Fitting an antibody to riboflavin kinase

This site on riboflavin kinase from Devosia riboflavina poses a problem of mixed chemistry. One helix presents lysines and an arginine, another sets acidic side chains among leucines, and the neighbouring loops add aromatic rings. A binder must cover the greasy parts while compensating any charge it removes from water.

The target sequence is: MGIRLSGCVIHGDKRGRKLGFPTANLSIAPGVELPPDGVYSCIVWLPGQTTHHGATASVGNNPTFDDVKERRVEIYIHDFDGTLYGHELNICLLTRLRDMRRFSGLDDLTGQTERDVAQSRAMLAHHALTGLLP

The starting antibody Fv is: VH: QVQLVQSGAEVKKPGASVKVSCKASGYTFTDYWMNWMRQAPGQGLEWMGWINPDKEGTTYADKFQGRVTFTLDTSISTAYMELSRLRSDDTAVYYCAREGDLEEYFDYWGQGTLVTVSS VL: DVVMTQSPLSLPVTLGQPASISCRSSQSLLHKLGKTYLHWYLQKPGQSPQLLIYLGSNRASGVPDRFSGSGSGTDFTLKISRVEAEDVGVYYCMQALHYPYTFGQGTKLEIK

Backbone model:
Amino acid sequence: MGIRLSGCVIHGDKRGRKLGFPTANLSIAPGVELPPDGVYSCIVWLPGQTTHHGATASVGNNPTFDDVKERRVEIYIHDFDGTLYGHELNICLLTRLRDMRRFSGLDDLTGQTERDVAQSRAMLAHHALTGLLP
Amino acid sequence: QVQLVQSGAEVKKPGASVKVSCKASGYTFTDYWMNWMRQAPGQGLEWMGWINPDKEGTTYADKFQGRVTFTLDTSISTAYMELSRLRSDDTAVYYCAREGDLEEYFDYWGQGTLVTVSS
Amino acid sequence: DVVMTQSPLSLPVTLGQPASISCRSSQSLLHKLGKTYLHWYLQKPGQSPQLLIYLGSNRASGVPDRFSGSGSGTDFTLKISRVEAEDVGVYYCMQALHYPYTFGQGTKLEIK
Repeated sequence: MGIRLSGCVIHGDKRGRKLGFPTANLSIAPGVELPPDGVYSCIVWLPGQTTHHGATASVGNNPTFDDVKERRVEIYIHDFDGTLYGHELNICLLTRLRDMRRFSGLDDLTGQTERDVAQSRAMLAHHALTGLLP
Repeated sequence: QVQLVQSGAEVKKPGASVKVSCKASGYTFTDYWMNWMRQAPGQGLEWMGWINPDKEGTTYADKFQGRVTFTLDTSISTAYMELSRLRSDDTAVYYCAREGDLEEYFDYWGQGTLVTVSS
Repeated sequence: DVVMTQSPLSLPVTLGQPASISCRSSQSLLHKLGKTYLHWYLQKPGQSPQLLIYLGSNRASGVPDRFSGSGSGTDFTLKISRVEAEDVGVYYCMQALHYPYTFGQGTKLEIK
């Protein structure tokens, strides 16, 4: 059932917040293999919780300025608008929704993000994931 | 005070490359995207693209795709623009500019770097 | 590419008189969340551009209130209520909703 990952929340991208999709960035331990780059439907367990929240995640490379490439997982937790900076999250990536792509501008990015979230919500509702534990 | 200080003027021959630096001070370098523009003598402004110093890559205007590369050195708060295979119509003043509050406007600009391409 | 069309391209103005610059976009600049991604810059002689107005109508820090921006969709106007000598330069509108970001041709404002 999906790909299990965990990581510490580092600062998120402020652009997501201004577009109505605040994201948490997970710092994944070195040596952990990530799935292919893309956008995923996923579930997340907040610290100390055994119930999950629905989420939409992006997996991709983020080139570093010290010649070390860093791969990150960005998570938009559905219906959640709190801060998790410095906390550990457990997630399960479920369905790969699409490849990463270039956008033709802010309107394109916003529209695609809305479609991704809608698709993720629909997939999660269909799977009946009640009671799944971290 | 926010300040962007660019490297000095350059004279290049066709076919060469140029690398312009833009050193930022007065703010947290990784909190703001850096944009690059150019302005040919006596002409208007042309956007070349941006780089996100935090975690995202770059976006290049299609006109420059394949010839331009944006890089950063966060340890010295400096952005770089490298343009390769220079032509005489690349003669321009090149500007870096900070993107304000991620609202795609440029609130602080460097002083400009004249790049002259002549044989 | 989104075409930004400014008029007039040359604007001689008597000191103390109002000035108005039009900017028209080939596509709407209204984002679905309600913001308008149209910005105005002034490039004074021998200087880098400086931000005047962002998101259609907001004055940048330090910009006098004689400058105002208005419009929506595809039609925008920058107004100067009383032109001063320091206002001389080239005014550019820029759209930032669609890649590539594009500038108008510029409007050169001069004192008569």

Numbering is sequential along each chain. All structures here are computed, and the outcomes drawn from them are predictions, not measurements. Each design is built on and compared with the reference, the best variant so far.

1. Problem: What does light-chain Tyr99→Thr do in CDR-L3? Solution: The modelled interaction gets weaker, and the start remains the reference. Tyrosine lies against target Phe103, Ser104 and Gly105, with a backbone hydrogen bond to Ser104. With threonine the binder cannot be placed reliably, suggesting that a small side chain gives this loop too little support.

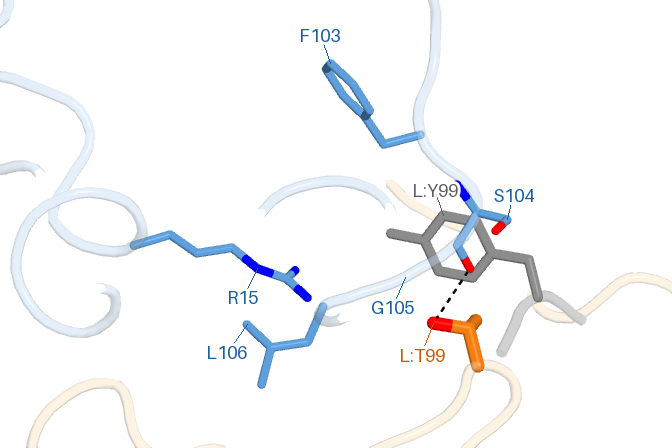
Light-chain Tyr99→Thr, with the old side chain gray, the new one orange, and target Arg15 and Phe103 to Leu106 blue. Only one of the repeated predictions is pictured each time, with dashes for its possible hydrogen bonds; the description keeps to bonds found in a majority of the models.

2. Problem: How does heavy-chain Pro53→Phe fare in CDR-H2? Solution: Predicted binding is about the same, so proline stays. Proline has no steady target partner, whereas phenylalanine meets target Phe65 and hydrogen-bonds through its backbone to target Arg72. Losses elsewhere, including the salt bridge from heavy-chain Asp62 to target Arg102, may offset these gains.

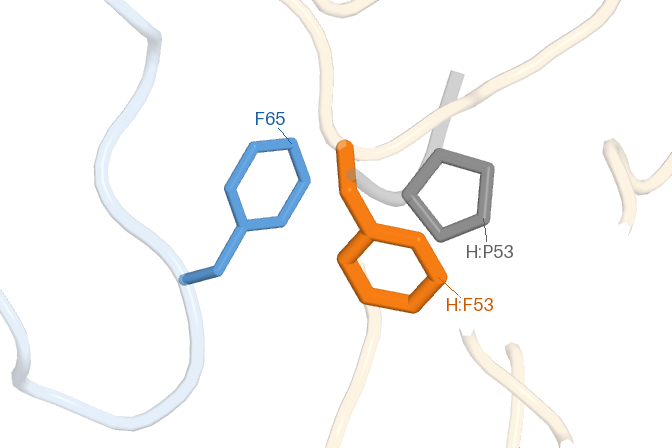
Heavy-chain Pro53→Phe beside target Phe65.

3. Problem: What follows from light-chain Tyr99→Trp? Solution: The modelled interaction gets stronger, making this the reference. Tryptophan keeps the backbone bond and the contacts along target Phe103 to Gly105, and also reaches target Leu106. Its larger ring system probably covers more of the nonpolar surface where loop meets helix.

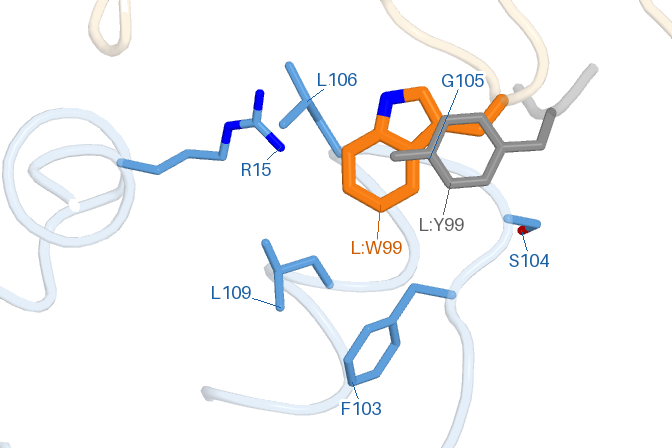
Light-chain Tyr99→Trp with target Arg15, Phe103 to Leu106, and Leu109.

4. Problem: What if CDR-H3 takes heavy-chain Asp101→Trp, Glu103→Leu and Glu104→Asn together? Solution: A far weaker modelled interaction results, and the swaps are dropped. In the reference, the first two acids graze target Lys18, while the third pairs with target Arg15 and touches Leu106. The new pose is uncertain. Removing three negative charges beside a basic helix is a plausible cause, though no single swap can be blamed.

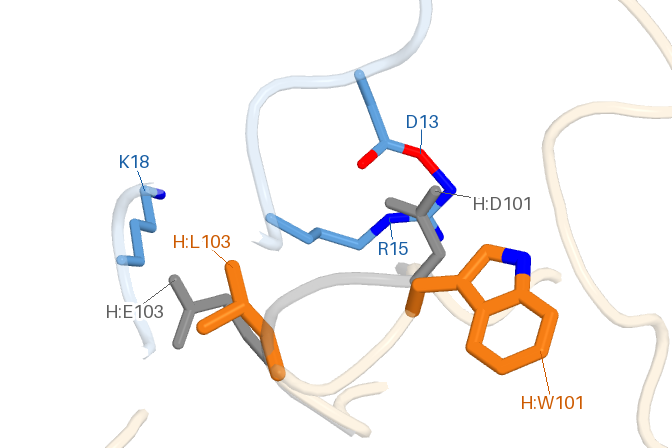
Heavy-chain Asp101→Trp and Glu103→Leu near target Asp13, Arg15 and Lys18, with the old binder overlaid on the new pose.

5. Problem: How do light-chain Leu33→Gln in CDR-L1 and Leu97→Trp and Trp99→Leu in CDR-L3 combine? Solution: They make the modelled interaction much weaker, so the reference stands. The original leucines touch target Leu19 and target Leu106 and Asp107 respectively, and tryptophan covers target Phe103 to Leu106. No dependable pose emerges, perhaps because three fitted nonpolar side chains change at once.

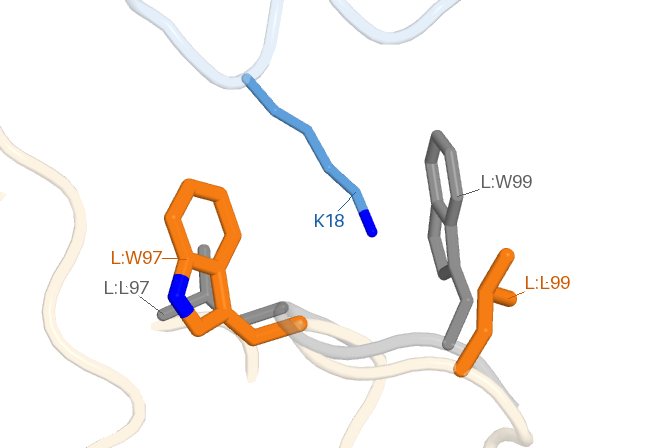
Light-chain Trp99→Leu and Leu97→Trp with target Lys18, the old binder overlaid on the new pose.

6. Problem: What comes of heavy-chain Glu104→Gln with light-chain Lys35→Tyr in CDR-L1? Solution: The modelled interaction holds about level, and neither swap is kept. Glutamine replaces the salt bridge to target Arg15 with a hydrogen bond and packing. Tyrosine rests on target Lys18, which the lysine only brushed. The charge at heavy-chain position 104 appears dispensable, although the swaps could be offsetting each other.

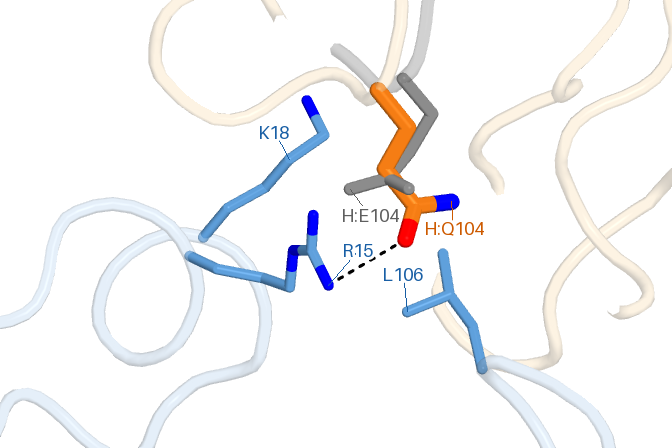
Heavy-chain Glu104→Gln among target Arg15, Lys18 and Leu106.

7. Problem: What is the effect of heavy-chain Trp33→Tyr, Glu56→Ser and Glu104→Gln, one in each CDR? Solution: The modelled interaction gets slightly stronger, and all three enter the reference. Tyrosine stays against target Arg15 but loses tryptophan's contact with Asp13. Serine skims target Asn62, where glutamate had no steady partner. Glutamine lies against target Arg15 and Leu106 without the former salt bridge. These contacts do not clearly explain the small gain.

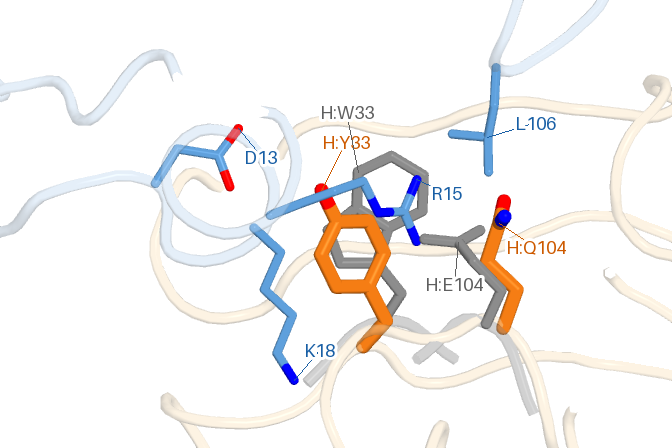
Heavy-chain Glu104→Gln and Trp33→Tyr with target Asp13, Arg15, Lys18 and Leu106.

8. Problem: How does the complex respond to heavy-chain Glu99→Ser in CDR-H3? Solution: Predicted binding weakens sharply, so glutamate is retained. It forms a salt bridge with target Arg15, and the serine variant has no trustworthy pose. Serine is probably too short, as well as uncharged, to compensate an arginine surrounded by binder side chains.

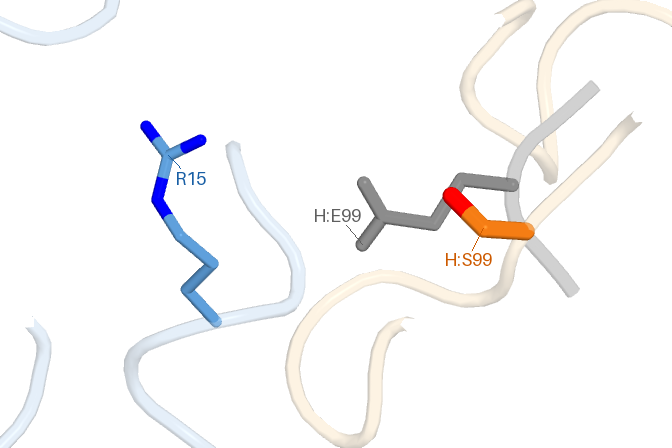
Heavy-chain Glu99→Ser beside target Arg15.

9. Problem: What happens with heavy-chain Glu103→Ala in the same loop? Solution: The modelled interaction becomes far weaker, and the reference is unchanged. Glutamate packs and pairs with target Lys18, whereas alanine finds no lasting contact. Heavy-chain Leu102 also loses target Lys14 and Arg15, and light-chain Leu33 loses target Leu19, so the cost may extend beyond one charge pair.

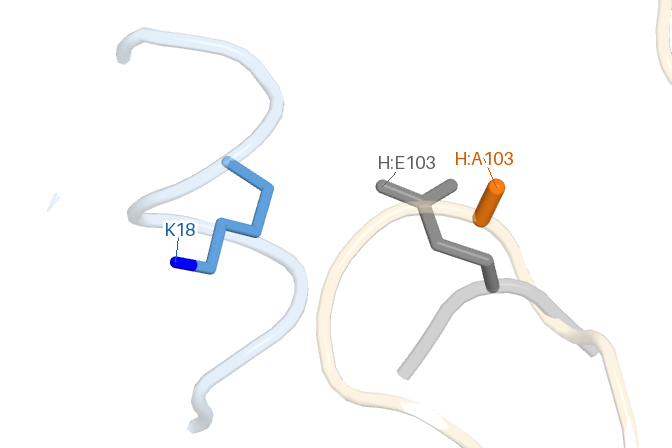
Heavy-chain Glu103→Ala beside target Lys18.

10. Problem: Where does light-chain Lys32→Gln in CDR-L1 lead? Solution: Modelled strength hardly changes, and lysine stays. Glutamine preserves the backbone bond to target Asp107 and the contact with Thr110, while the salt bridge to target Glu114 becomes a hydrogen bond. Heavy-chain Glu103 also loses its bridge to target Lys18, so that bridge alone seems unable to explain design 9.

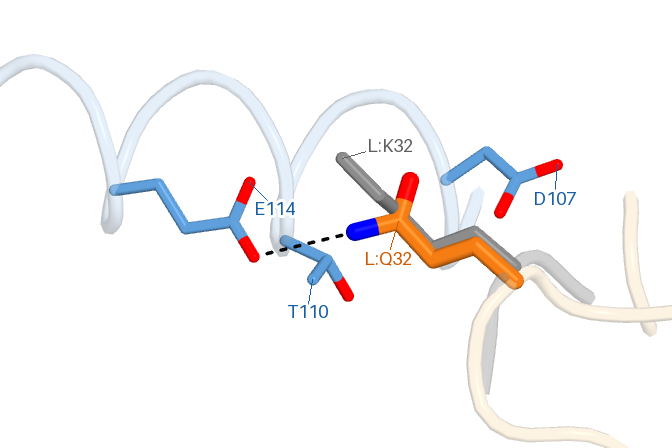
Light-chain Lys32→Gln with target Asp107, Thr110 and Glu114.

11. Problem: What about light-chain Lys32→Arg? Solution: This swap strengthens the modelled interaction and joins the reference. Arginine keeps lysine's contacts, adds packing against target Asp107 and Gly111, and forms salt bridges with both Asp107 and Glu114. Its broad guanidinium group seems suited to acids two helical turns apart.

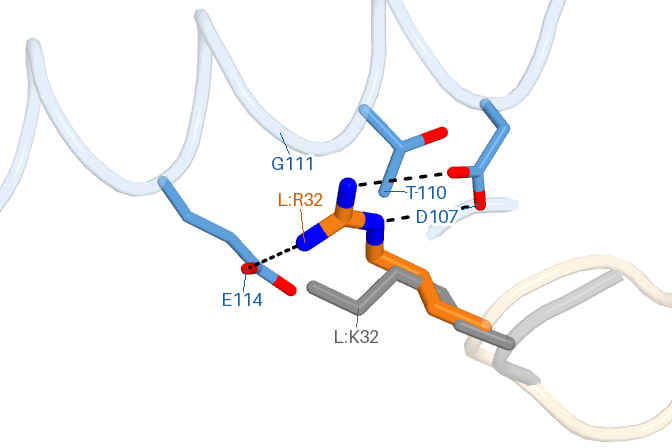
Light-chain Lys32→Arg with target Asp107, Thr110, Gly111 and Glu114.

12. Problem: How do light-chain Leu97→Val and Trp99→Tyr fare together? Solution: The modelled interaction is much weaker, and both are discarded. The old residues make backbone-to-backbone hydrogen bonds with target Leu106 and Ser104 respectively, and the new pair leaves the pose in doubt. Tyrosine ranks below tryptophan in design 3 yet supports a pose in the start, so the β-branched valine may add to the damage.

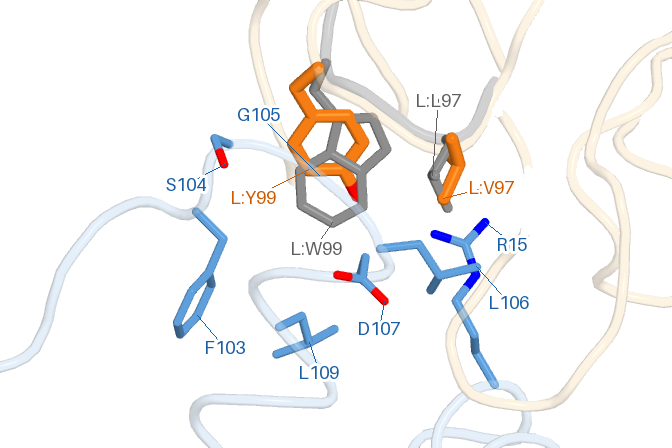
Light-chain Trp99→Tyr and Leu97→Val with target Arg15, Phe103 to Asp107, and Leu109.

13. Problem: What does heavy-chain Leu102→Trp do in CDR-H3? Solution: It leaves predicted binding roughly unchanged and is not adopted. Leucine touches target Lys14 and Lys18, while tryptophan covers target Asp13, Lys14 and Arg15. Heavy-chain Asp31 loses its salt bridge to target Lys14, so the larger ring appears to trade one set of contacts for another.

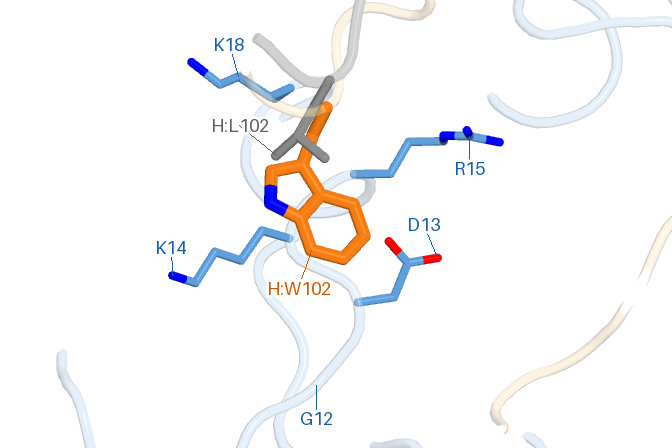
Heavy-chain Leu102→Trp with target Gly12 to Arg15 and Lys18.

14. Problem: What if heavy-chain Leu102→Tyr accompanies light-chain His98→Tyr in CDR-L3? Solution: A slightly stronger modelled interaction carries both into the reference. The heavy-chain tyrosine lies on target Lys14 and Arg15 instead of Lys14 and Lys18, and heavy-chain Asp101 gains a salt bridge to target Lys18. The light-chain tyrosine, like histidine, only grazes target Ser104 and Gly105. The contact changes centre on the heavy chain, but neither swap is tested alone.

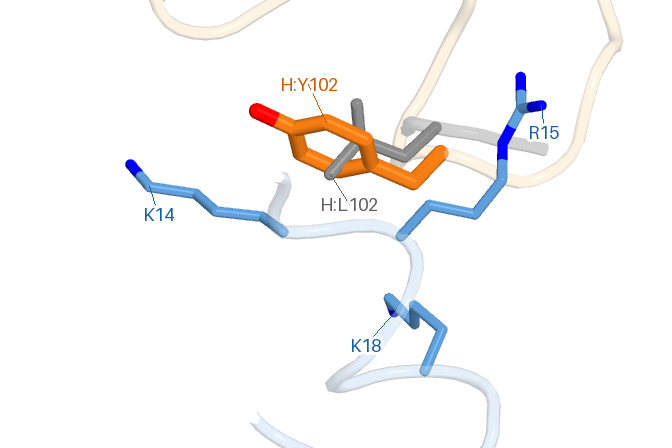
Heavy-chain Leu102→Tyr with target Lys14, Arg15 and Lys18.

15. Problem: What results from light-chain Leu33→Tyr in CDR-L1? Solution: The modelled interaction grows stronger, and this design becomes the reference. Tyrosine retains leucine's contact with target Leu19, extends to Thr110 and Glu114, and hydrogen-bonds to that glutamate. A nonpolar ring with a polar tip plausibly suits a spot between a leucine on one helix and an acid on the other.

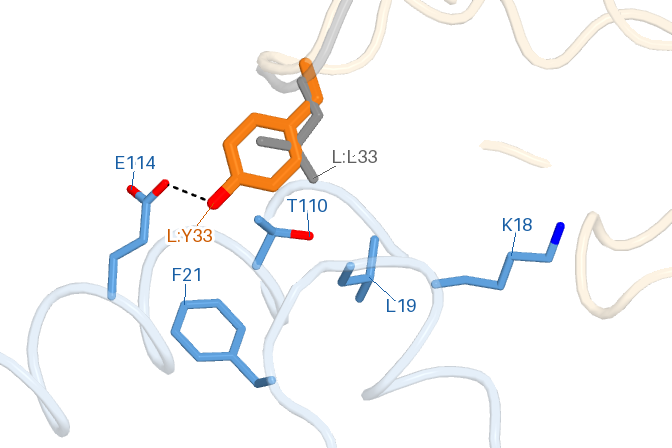
Light-chain Leu33→Tyr with target Lys18, Leu19, Phe21, Thr110 and Glu114.

16. Problem: How do heavy-chain Trp50→Glu and Asp54→Thr play out in CDR-H2? Solution: Little changes in modelled strength, so the reference stays. Glutamate exchanges tryptophan's packing on target Arg15 for a salt bridge. Threonine keeps the contact with target His11 and adds a backbone bond to Arg72. Light-chain Trp99 meanwhile loses target Leu106 and Leu109, which may cancel any benefit.

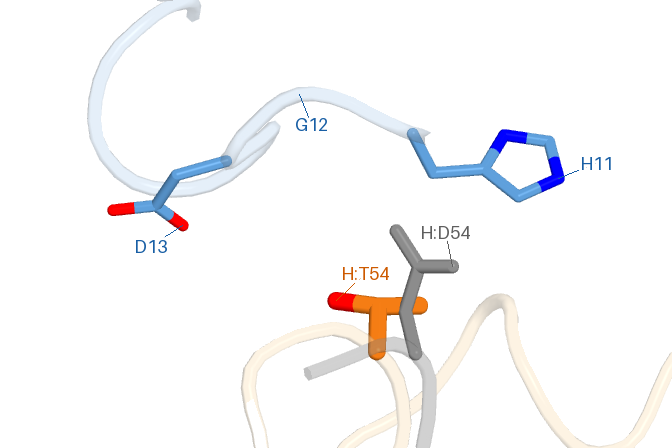
Heavy-chain Asp54→Thr with target His11, Gly12 and Asp13.

17. Problem: What follows from heavy-chain Gln104→Tyr in CDR-H3? Solution: The modelled interaction weakens, and glutamine is kept. Glutamine in this reference touches target Arg15, while tyrosine touches both Arg15 and Leu106. The contacts do not explain the loss, though the ring may fit less comfortably than the slimmer glutamine or glutamate.

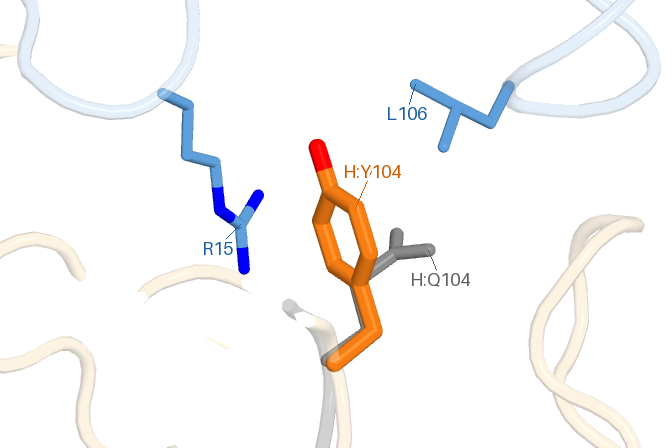
Heavy-chain Gln104→Tyr with target Arg15 and Leu106.

18. Problem: What do light-chain Arg32→Asn and Trp99→Thr do together? Solution: Predicted binding is far weaker, and neither is carried forward. Arginine bridges target Asp107 and Glu114, despite the like charge of nearby target Arg115, and tryptophan covers target Phe103 to Leu106 plus Leu109. The shorter replacements give no reliable placement, consistent with the loss from threonine alone in design 1. Asparagine's share is unknown.

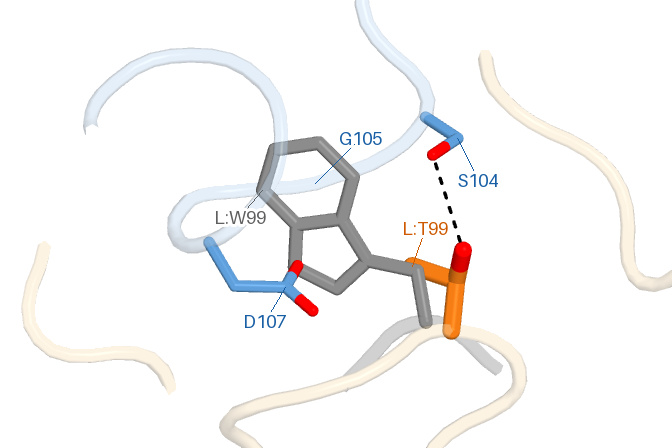
Light-chain Trp99→Thr with target Ser104, Gly105 and Asp107, the old binder overlaid on the new pose.

Design 15 ranks best overall, with a confidently modelled interface and far stronger predicted binding than the start. It carries heavy-chain Trp33→Tyr, Glu56→Ser, Leu102→Tyr and Glu104→Gln, and light-chain Lys32→Arg, Leu33→Tyr, His98→Tyr and Tyr99→Trp.

Its sequence is: VH: QVQLVQSGAEVKKPGASVKVSCKASGYTFTDYYMNWMRQAPGQGLEWMGWINPDKSGTTYADKFQGRVTFTLDTSISTAYMELSRLRSDDTAVYYCAREGDYEQYFDYWGQGTLVTVSS VL: DVVMTQSPLSLPVTLGQPASISCRSSQSLLHRYGKTYLHWYLQKPGQSPQLLIYLGSNRASGVPDRFSGSGSGTDFTLKISRVEAEDVGVYYCMQALYWPYTFGQGTKLEIK

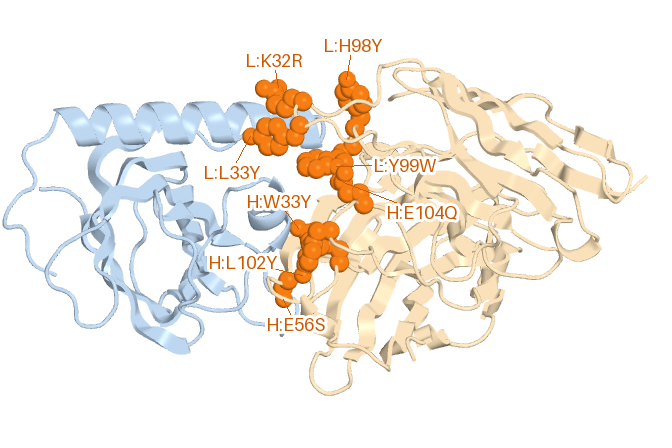
The whole final complex, with the target pale blue, the binder pale orange, and side chains that differ from the start as orange spheres.

Against the target's basic Lys14, Arg15 and Lys18, the predictions favor an acidic CDR-H3. Heavy-chain Glu99 pairs with target Arg15, and heavy-chain Glu103 is worth keeping although its own salt bridge comes and goes. Heavy-chain tyrosines at 33 and 102 can pack along the basic side chains, and position 104 accepts glutamine or glutamate better than tyrosine.

On the light chain, the predictions favor tryptophan at 99 over the target's Phe103 to Leu109 stretch, arginine at 32 between target Asp107 and Glu114, and tyrosine at 33 linking target Leu19 to Glu114. Light-chain Leu97, with its backbone bond to target Leu106, is safest retained, though it is only changed alongside other swaps. The models disfavor stripping the acids from heavy-chain 99 and 103 or shrinking light-chain 99, and extra contacts alone, as in CDR-H2, do not assure stronger predicted binding.